Q: What surface of the target does this minibinder cover?

A: The target is an acyl carrier protein from an unclassified Frankia. The 73-residue binder covers a mostly helical patch where isoleucines and valines lie among acidic residues and serines.

Q: The target sequence is: MSDNSAPDIIEALAAEYSRIKGVRRDLRASDRIVEDLRIDSISAIEMLVRVEELLGISIVADPRIAGLSTIGDILELVAVIRSGAEPTAERTA

The starting binder is: QPLRFLVLLRAVGFRGSPREAIRVMERRGLAERFREAEGGPDASERRFAEVYRESYRALKEYRDEAERRRRAA

A model of the two together, with the target as the first chain:
């Protein structure tokens, strides 16, 4: 079902970054969210929410989000969540 | 301290989506102030504390109103 790869996620993050900051910038996995991109926490959450919507997953609720430092850290967390985000048998009426 | 807005949402017990919380902040004129106080050129802990407190109140008011509407429905 998942049709988005790491490059697609970076594109989505970059588009949101550009909308929020008003500048165009390609994002790299090595870019530090605070030091290099100067992203405040609301903007960071907006970017993550965009990825959540794109992939249909929950990222912001994951406790590991507090430790993110780089764009690559976001990509790694997303990959981990997607590998473990399969439907469970908890759907009952 | 990497995602202080998330810390705020947890402190409020905000039940809506993060996008909904951001909309509340935007409607109150708080989103821009929060961004600037946290990471803008005029960032300072005093200013952040002030904006944080105002944001807490606004989000809590929204959360409380949403709860009232659920009970009334």
């Amino acid at each position: 079902m998942s049709d988005n790869s790491a490059p697609d996620i970076i594109e989505a993050l970059a588009a949101e970054y550009s909308r929020i900051k008003g500048v165009r910038r390609d994002l790299r996995a090595s870019d530090r969210i605070v030091e290099d991109l100067r992203i405040d926490s609301i903007s960071a959450i907006e970017m993550l929410v965009r990825v959540e919507e794109l992939l249909g997953i929950s990222i912001v609720a994951d406790p590991r989000i507090a430790g993110l430092s780089t764009i690559g850290d976001i990509l790694e967390l997303v990959a981990v969540i997607r590998s473990g985000a399969e439907p469970t048998a908890e759907r009952t009426a | 301290q990497p995602l202080r807005f998330l810390v705020l949402l947890r402190a409020v017990g905000f039940r809506g989506s993060p996008r909904e919380a951001i909309r509340v902040m935007e409607r109150r004129g708080l989103a821009e102030r929060f961004r600037e106080a946290e990471g803008g050129p005029d960032a300072s802990e005093r200013r952040f504390a002030e904006v944080y407190r105002e944001s807490y109140r606004a989000l809590k008011e929204y959360r409380d109103e949403a709860e009232r509407r659920r009970r009334a429905a």

What kind of evidence is there?

A: All structures and binding effects here are computed, and none is measured.

Q: The first round is R19K, in the binder's second helix. What happens?

A: Predicted binding is essentially unchanged, so the starting design remains the current lead. Like arginine, lysine rests against target V49 and forms a salt bridge with target E53, suggesting that either long, positive side chain serves.

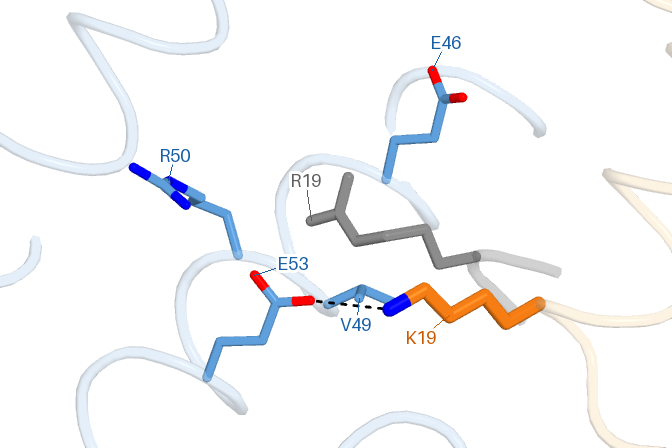
R19K near target E46, V49, R50 and E53, with the old side chain gray, the new one orange and target residues blue. These views use one predicted model apiece and draw its polar contacts as dashes; the discussion ignores those that don't recur across predictions.

Q: What about R35L, in the third helix?

A: It is strongly disfavored by the calculation. Arginine contacts target D40 and I42 and makes salt bridges with D40 and E46, whereas the leucine variant cannot be placed reliably. Removing a positive charge beside these acids is a plausible cause.

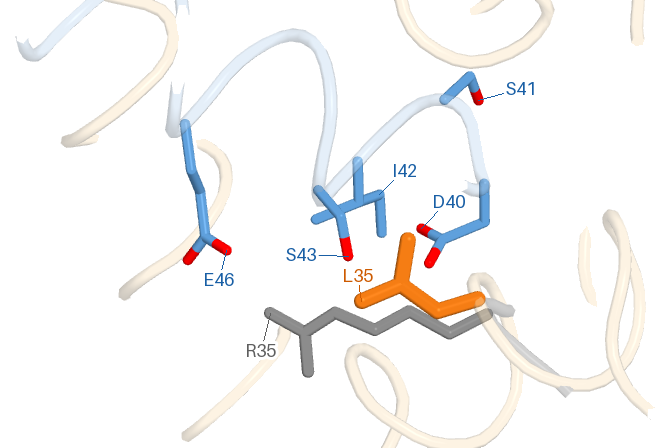
R35L laid onto the earlier design's pose, with target D40, S41, I42, S43 and E46.

Q: And S17G, in the loop before the second helix?

A: The calculation is indifferent, and serine stays. Neither residue keeps a steady contact with the target.

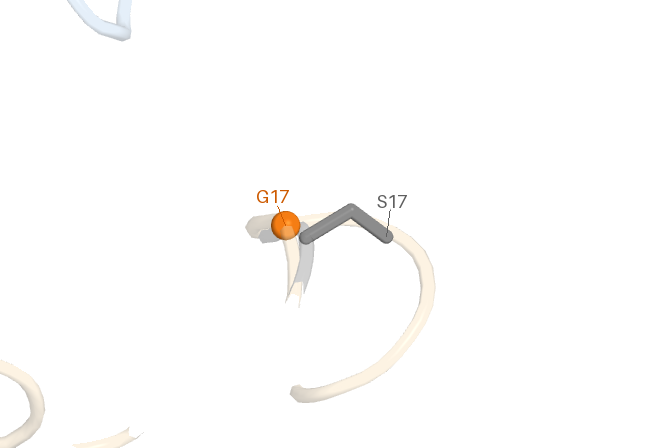
S17G, with the old binder laid onto the new pose and no target residue close enough to draw.

Q: What does Q1P do at the binder's N-terminus?

A: Predicted binding is improved, and this becomes the current lead. Glutamine has no lasting contact, while proline lies against target E35. Nearby, binder L3 moves from target I65 to A44. The rigid proline ring may help settle this end of the chain.

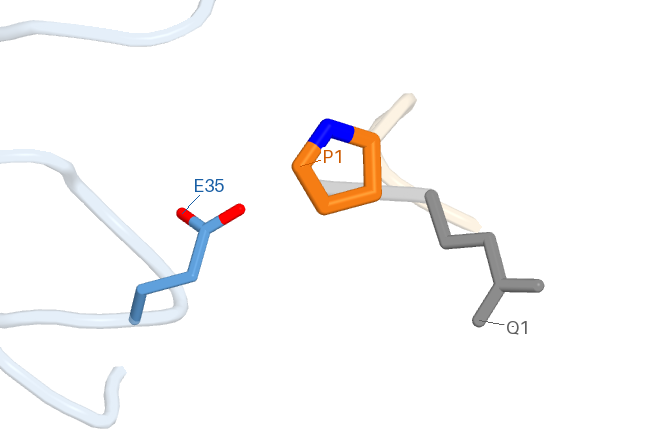
Q1P beside target E35, with the old binder laid onto the new pose.

Q: With P1 in place, how does L6M in the first helix fare?

A: The variant is expected to be a weaker binder and is dropped. Leucine touches target I65, and methionine also reaches I45 and A66. Binder L3 gains a backbone hydrogen bond to target A66, but binder R10 loses its bond to the target V60 backbone, and second-helix contacts shift. The longer side chain may disturb the surrounding fit.

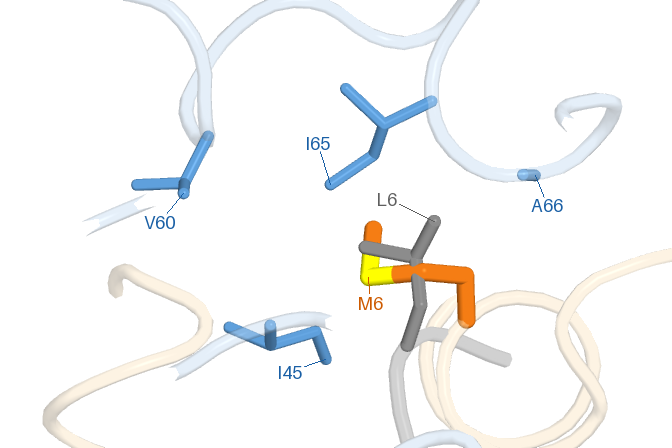
L6M with target I45, V60, I65 and A66.

Q: What comes of R19Y?

A: Predicted binding is sharply reduced. Tyrosine still meets target V49 but loses the E53 salt bridge, and binder R10 again loses its hydrogen bond. Both the missing charge and the bulky ring probably contribute.

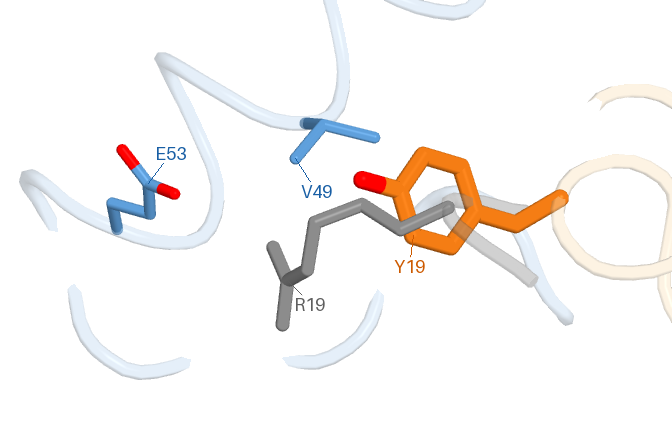
R19Y with target V49 and E53.

Q: And R4Y, in the first helix?

A: It is computed to be about neutral and is not kept. Either side chain only grazes target S41, so there seems little to gain or lose.

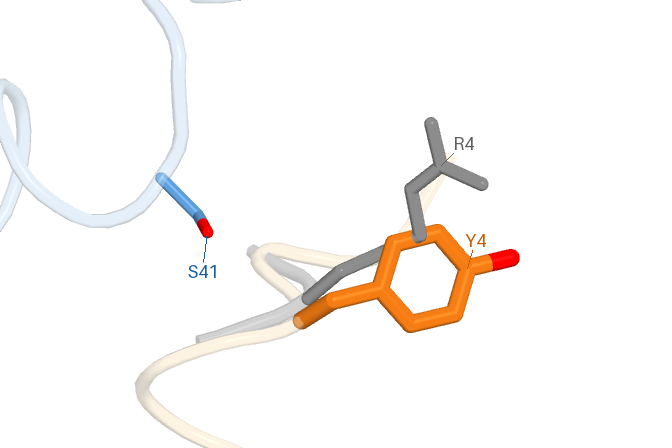
R4Y beside target S41.

Q: How does G39M, in the third helix, turn out?

A: It is favored by the calculation and joins Q1P in the current lead. Glycine makes no steady contact, whereas methionine nestles against target V34, R38, I39 and D40. Its flexible, nonpolar side chain appears to cover unused surface without displacing other contacts.

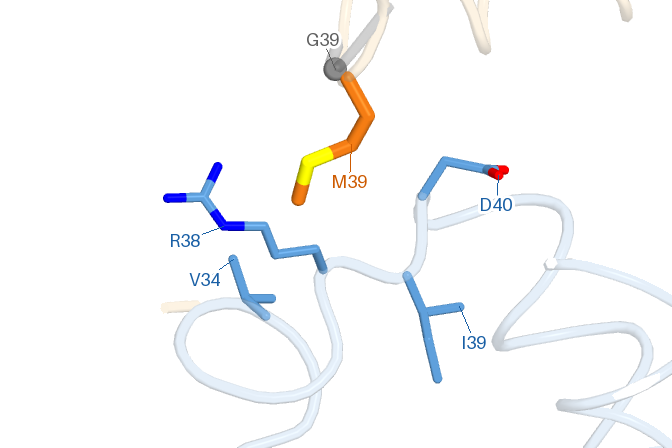
G39M with target V34, R38, I39 and D40.

Q: The next round is R10V, in the first helix. What is the result?

A: This variant is expected to be a much weaker binder. In the current lead, arginine donates a hydrogen bond to the backbone of target D62. Valine is short, has no side-chain donor and loses touch with the target, which likely explains the result. New contacts from binder L6 and I22 to target I45 do not compensate.

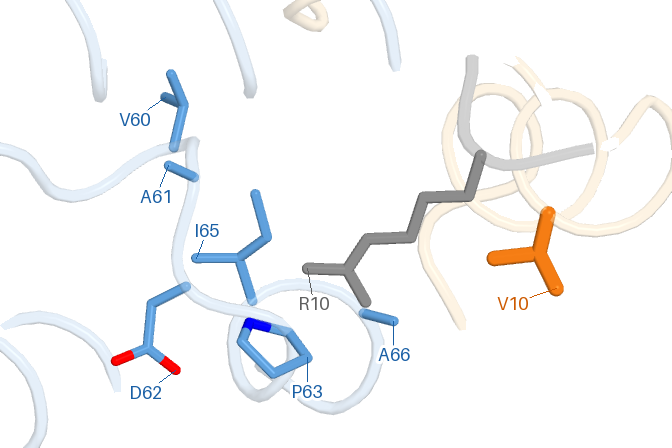
R10V with target V60, A61, D62, P63, I65 and A66.

Q: What about A31I, in the third helix?

A: The change is computed to be unfavorable. Alanine only brushes target I42, while isoleucine presses against it. Binder R35 gains a salt bridge to target D40 and a hydrogen bond to S43, but binder P18 leaves target V49. These contacts do not clearly explain the loss.

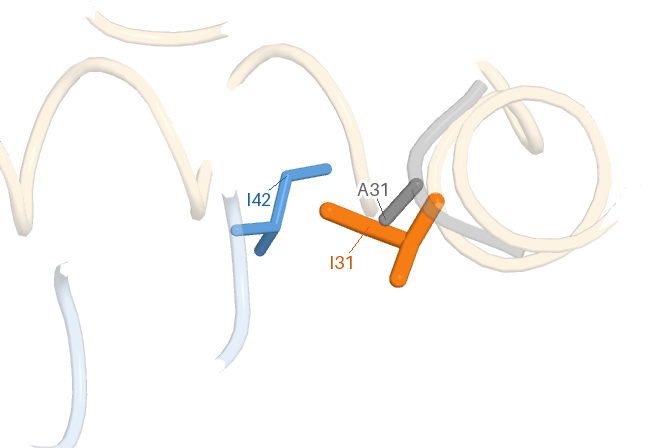
A31I beside target I42.

Q: And A31L at the same position?

A: Predicted binding is reduced here too, so alanine stays. Leucine also contacts target I42, with the same gains for binder R35, but now binder L3 leaves target A44. Taken together, the two rounds suggest that extra bulk here shifts the binder at a cost elsewhere.

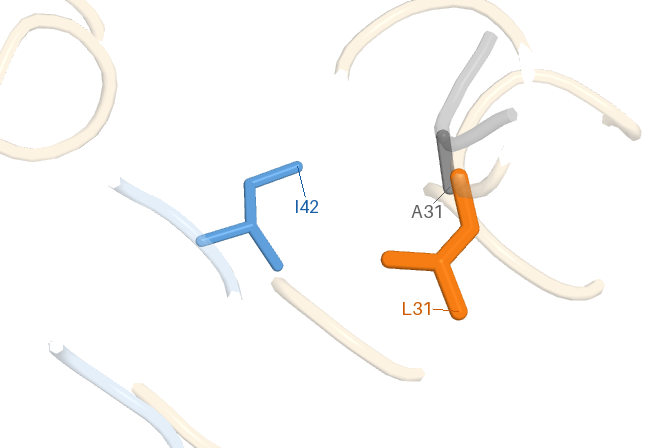
A31L beside target I42.

Q: What does E38F do, further along that helix?

A: The calculation strongly disfavors it and finds no dependable bound arrangement. Glutamate sits near the like charge of target D40, yet it hydrogen-bonds to both the backbone and side chain of target S41. Phenylalanine cannot make those bonds, which probably matter more than relieving the repulsion.

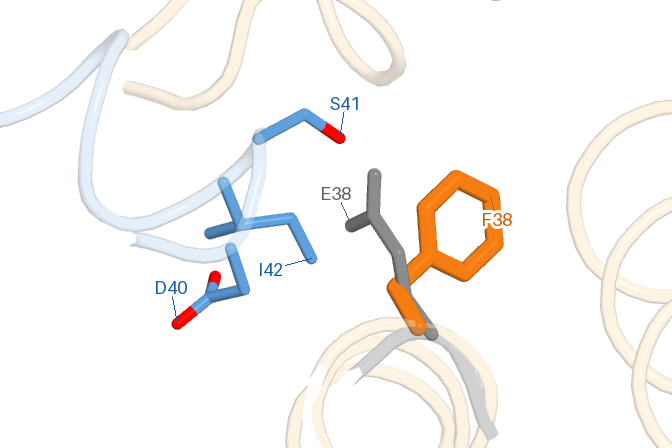
E38F laid onto the earlier design's pose, with target D40, S41 and I42.

Q: How about G13D, in the loop after the first helix?

A: Predicted binding stays about the same, and the current lead stands. Neither glycine nor aspartate engages the target consistently.

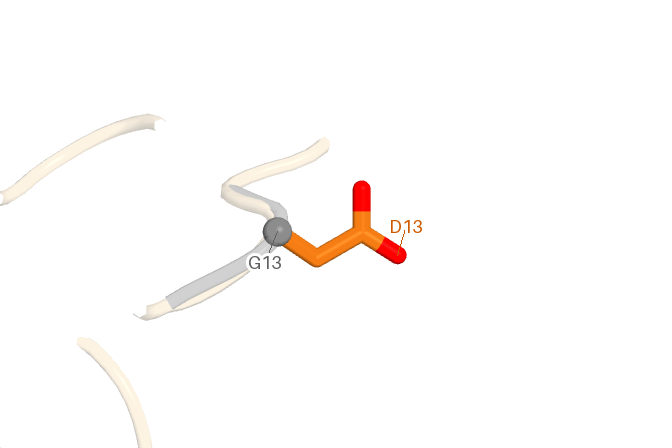
G13D, with no target residue close enough to draw.

Q: What follows from F34I, in the third helix?

A: It is computed to be highly unfavorable. Both residues contact target I42, but the binder's N-terminus rearranges: P1 leaves target V34 and E35, and L3 trades target S41 for L48 and I65. The aromatic ring may support the binder's seating in a way the smaller, branched isoleucine cannot.

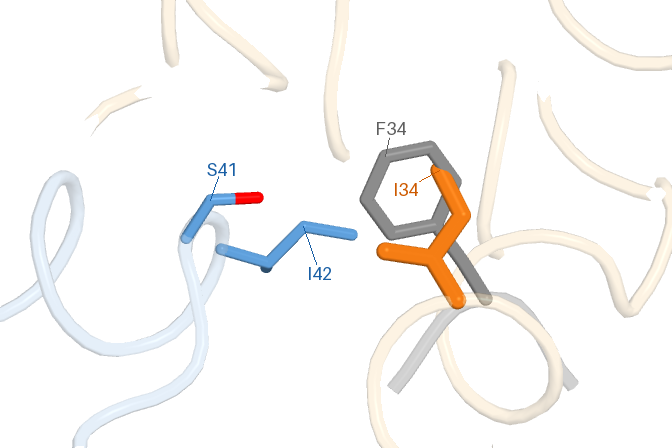
F34I with target S41 and I42.

Q: And F5M, in the first helix?

A: A weaker binder is expected. Both residues touch target S41, I42 and I45 and hydrogen-bond to S41 through their backbone, so the contacts do not explain the difference. A rigid ring may simply fill the space better.

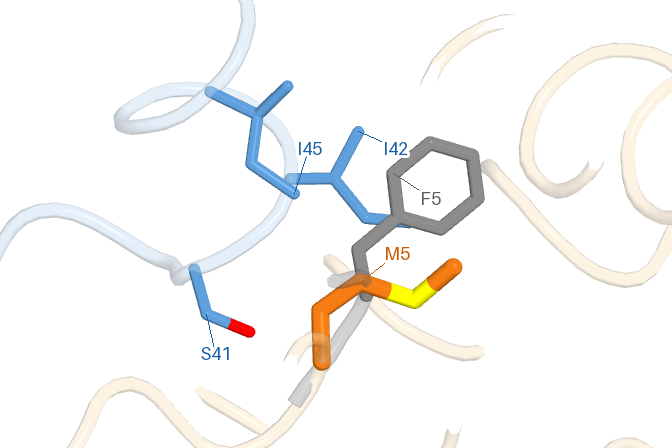
F5M with target S41, I42 and I45.

Q: What happens with R19N?

A: It is disfavored by the calculation. The shorter, neutral asparagine scarcely reaches target V49 and loses the E53 salt bridge. Alongside lysine and tyrosine, it suggests that this position needs reach and positive charge.

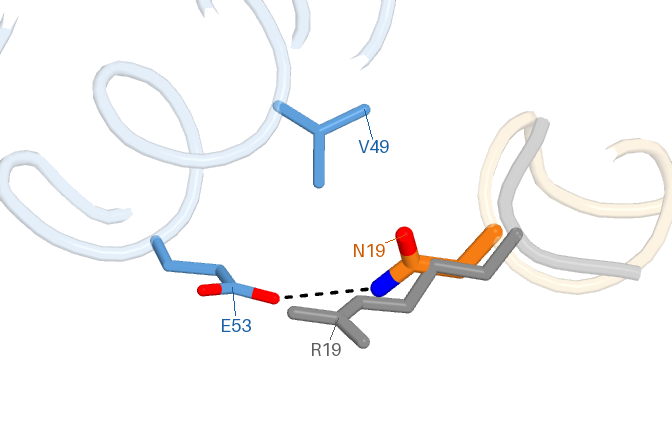
R19N with target V49 and E53.

Q: Which design is best overall?

A: Q1P+G39M, which is expected to be a much stronger binder than the start and has a confidently predicted interface. Its sequence is: PPLRFLVLLRAVGFRGSPREAIRVMERRGLAERFREAEMGPDASERRFAEVYRESYRALKEYRDEAERRRRAA

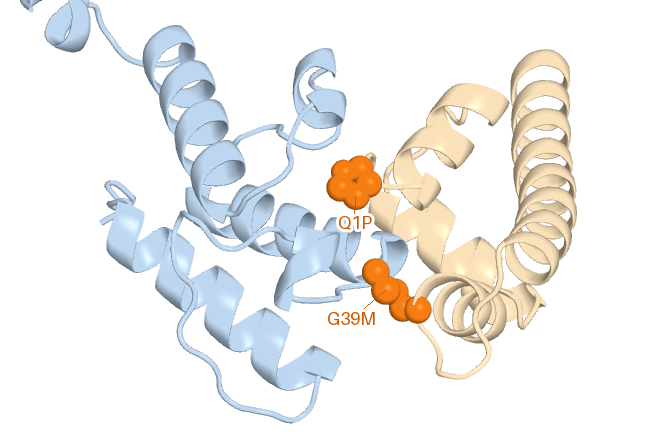
The final complex, with the target pale blue, the binder pale orange and the Q1P+G39M side chains as orange spheres.

Q: So what does this target want from a binder?

A: The predictions favor aromatic rings at binder F5 and F34 against the surface around target I42, with specific polar contacts nearby. These are binder E38 accepting hydrogen bonds from target S41, binder R10 reaching the target backbone, binder R35 beside target D40, and arginine or lysine at binder position 19 pairing with target E53. Proline at binder position 1 and methionine at 39 extend the interface around target V34.

They disfavor replacing those charged residues with the uncharged ones tried, giving up either ring, swapping binder L6 for methionine, or enlarging binder A31 to leucine or isoleucine. The changes at binder positions 4, 13 and 17 make little predicted difference. Added contact appears most useful at positions that have none, provided the rest of the interface largely holds.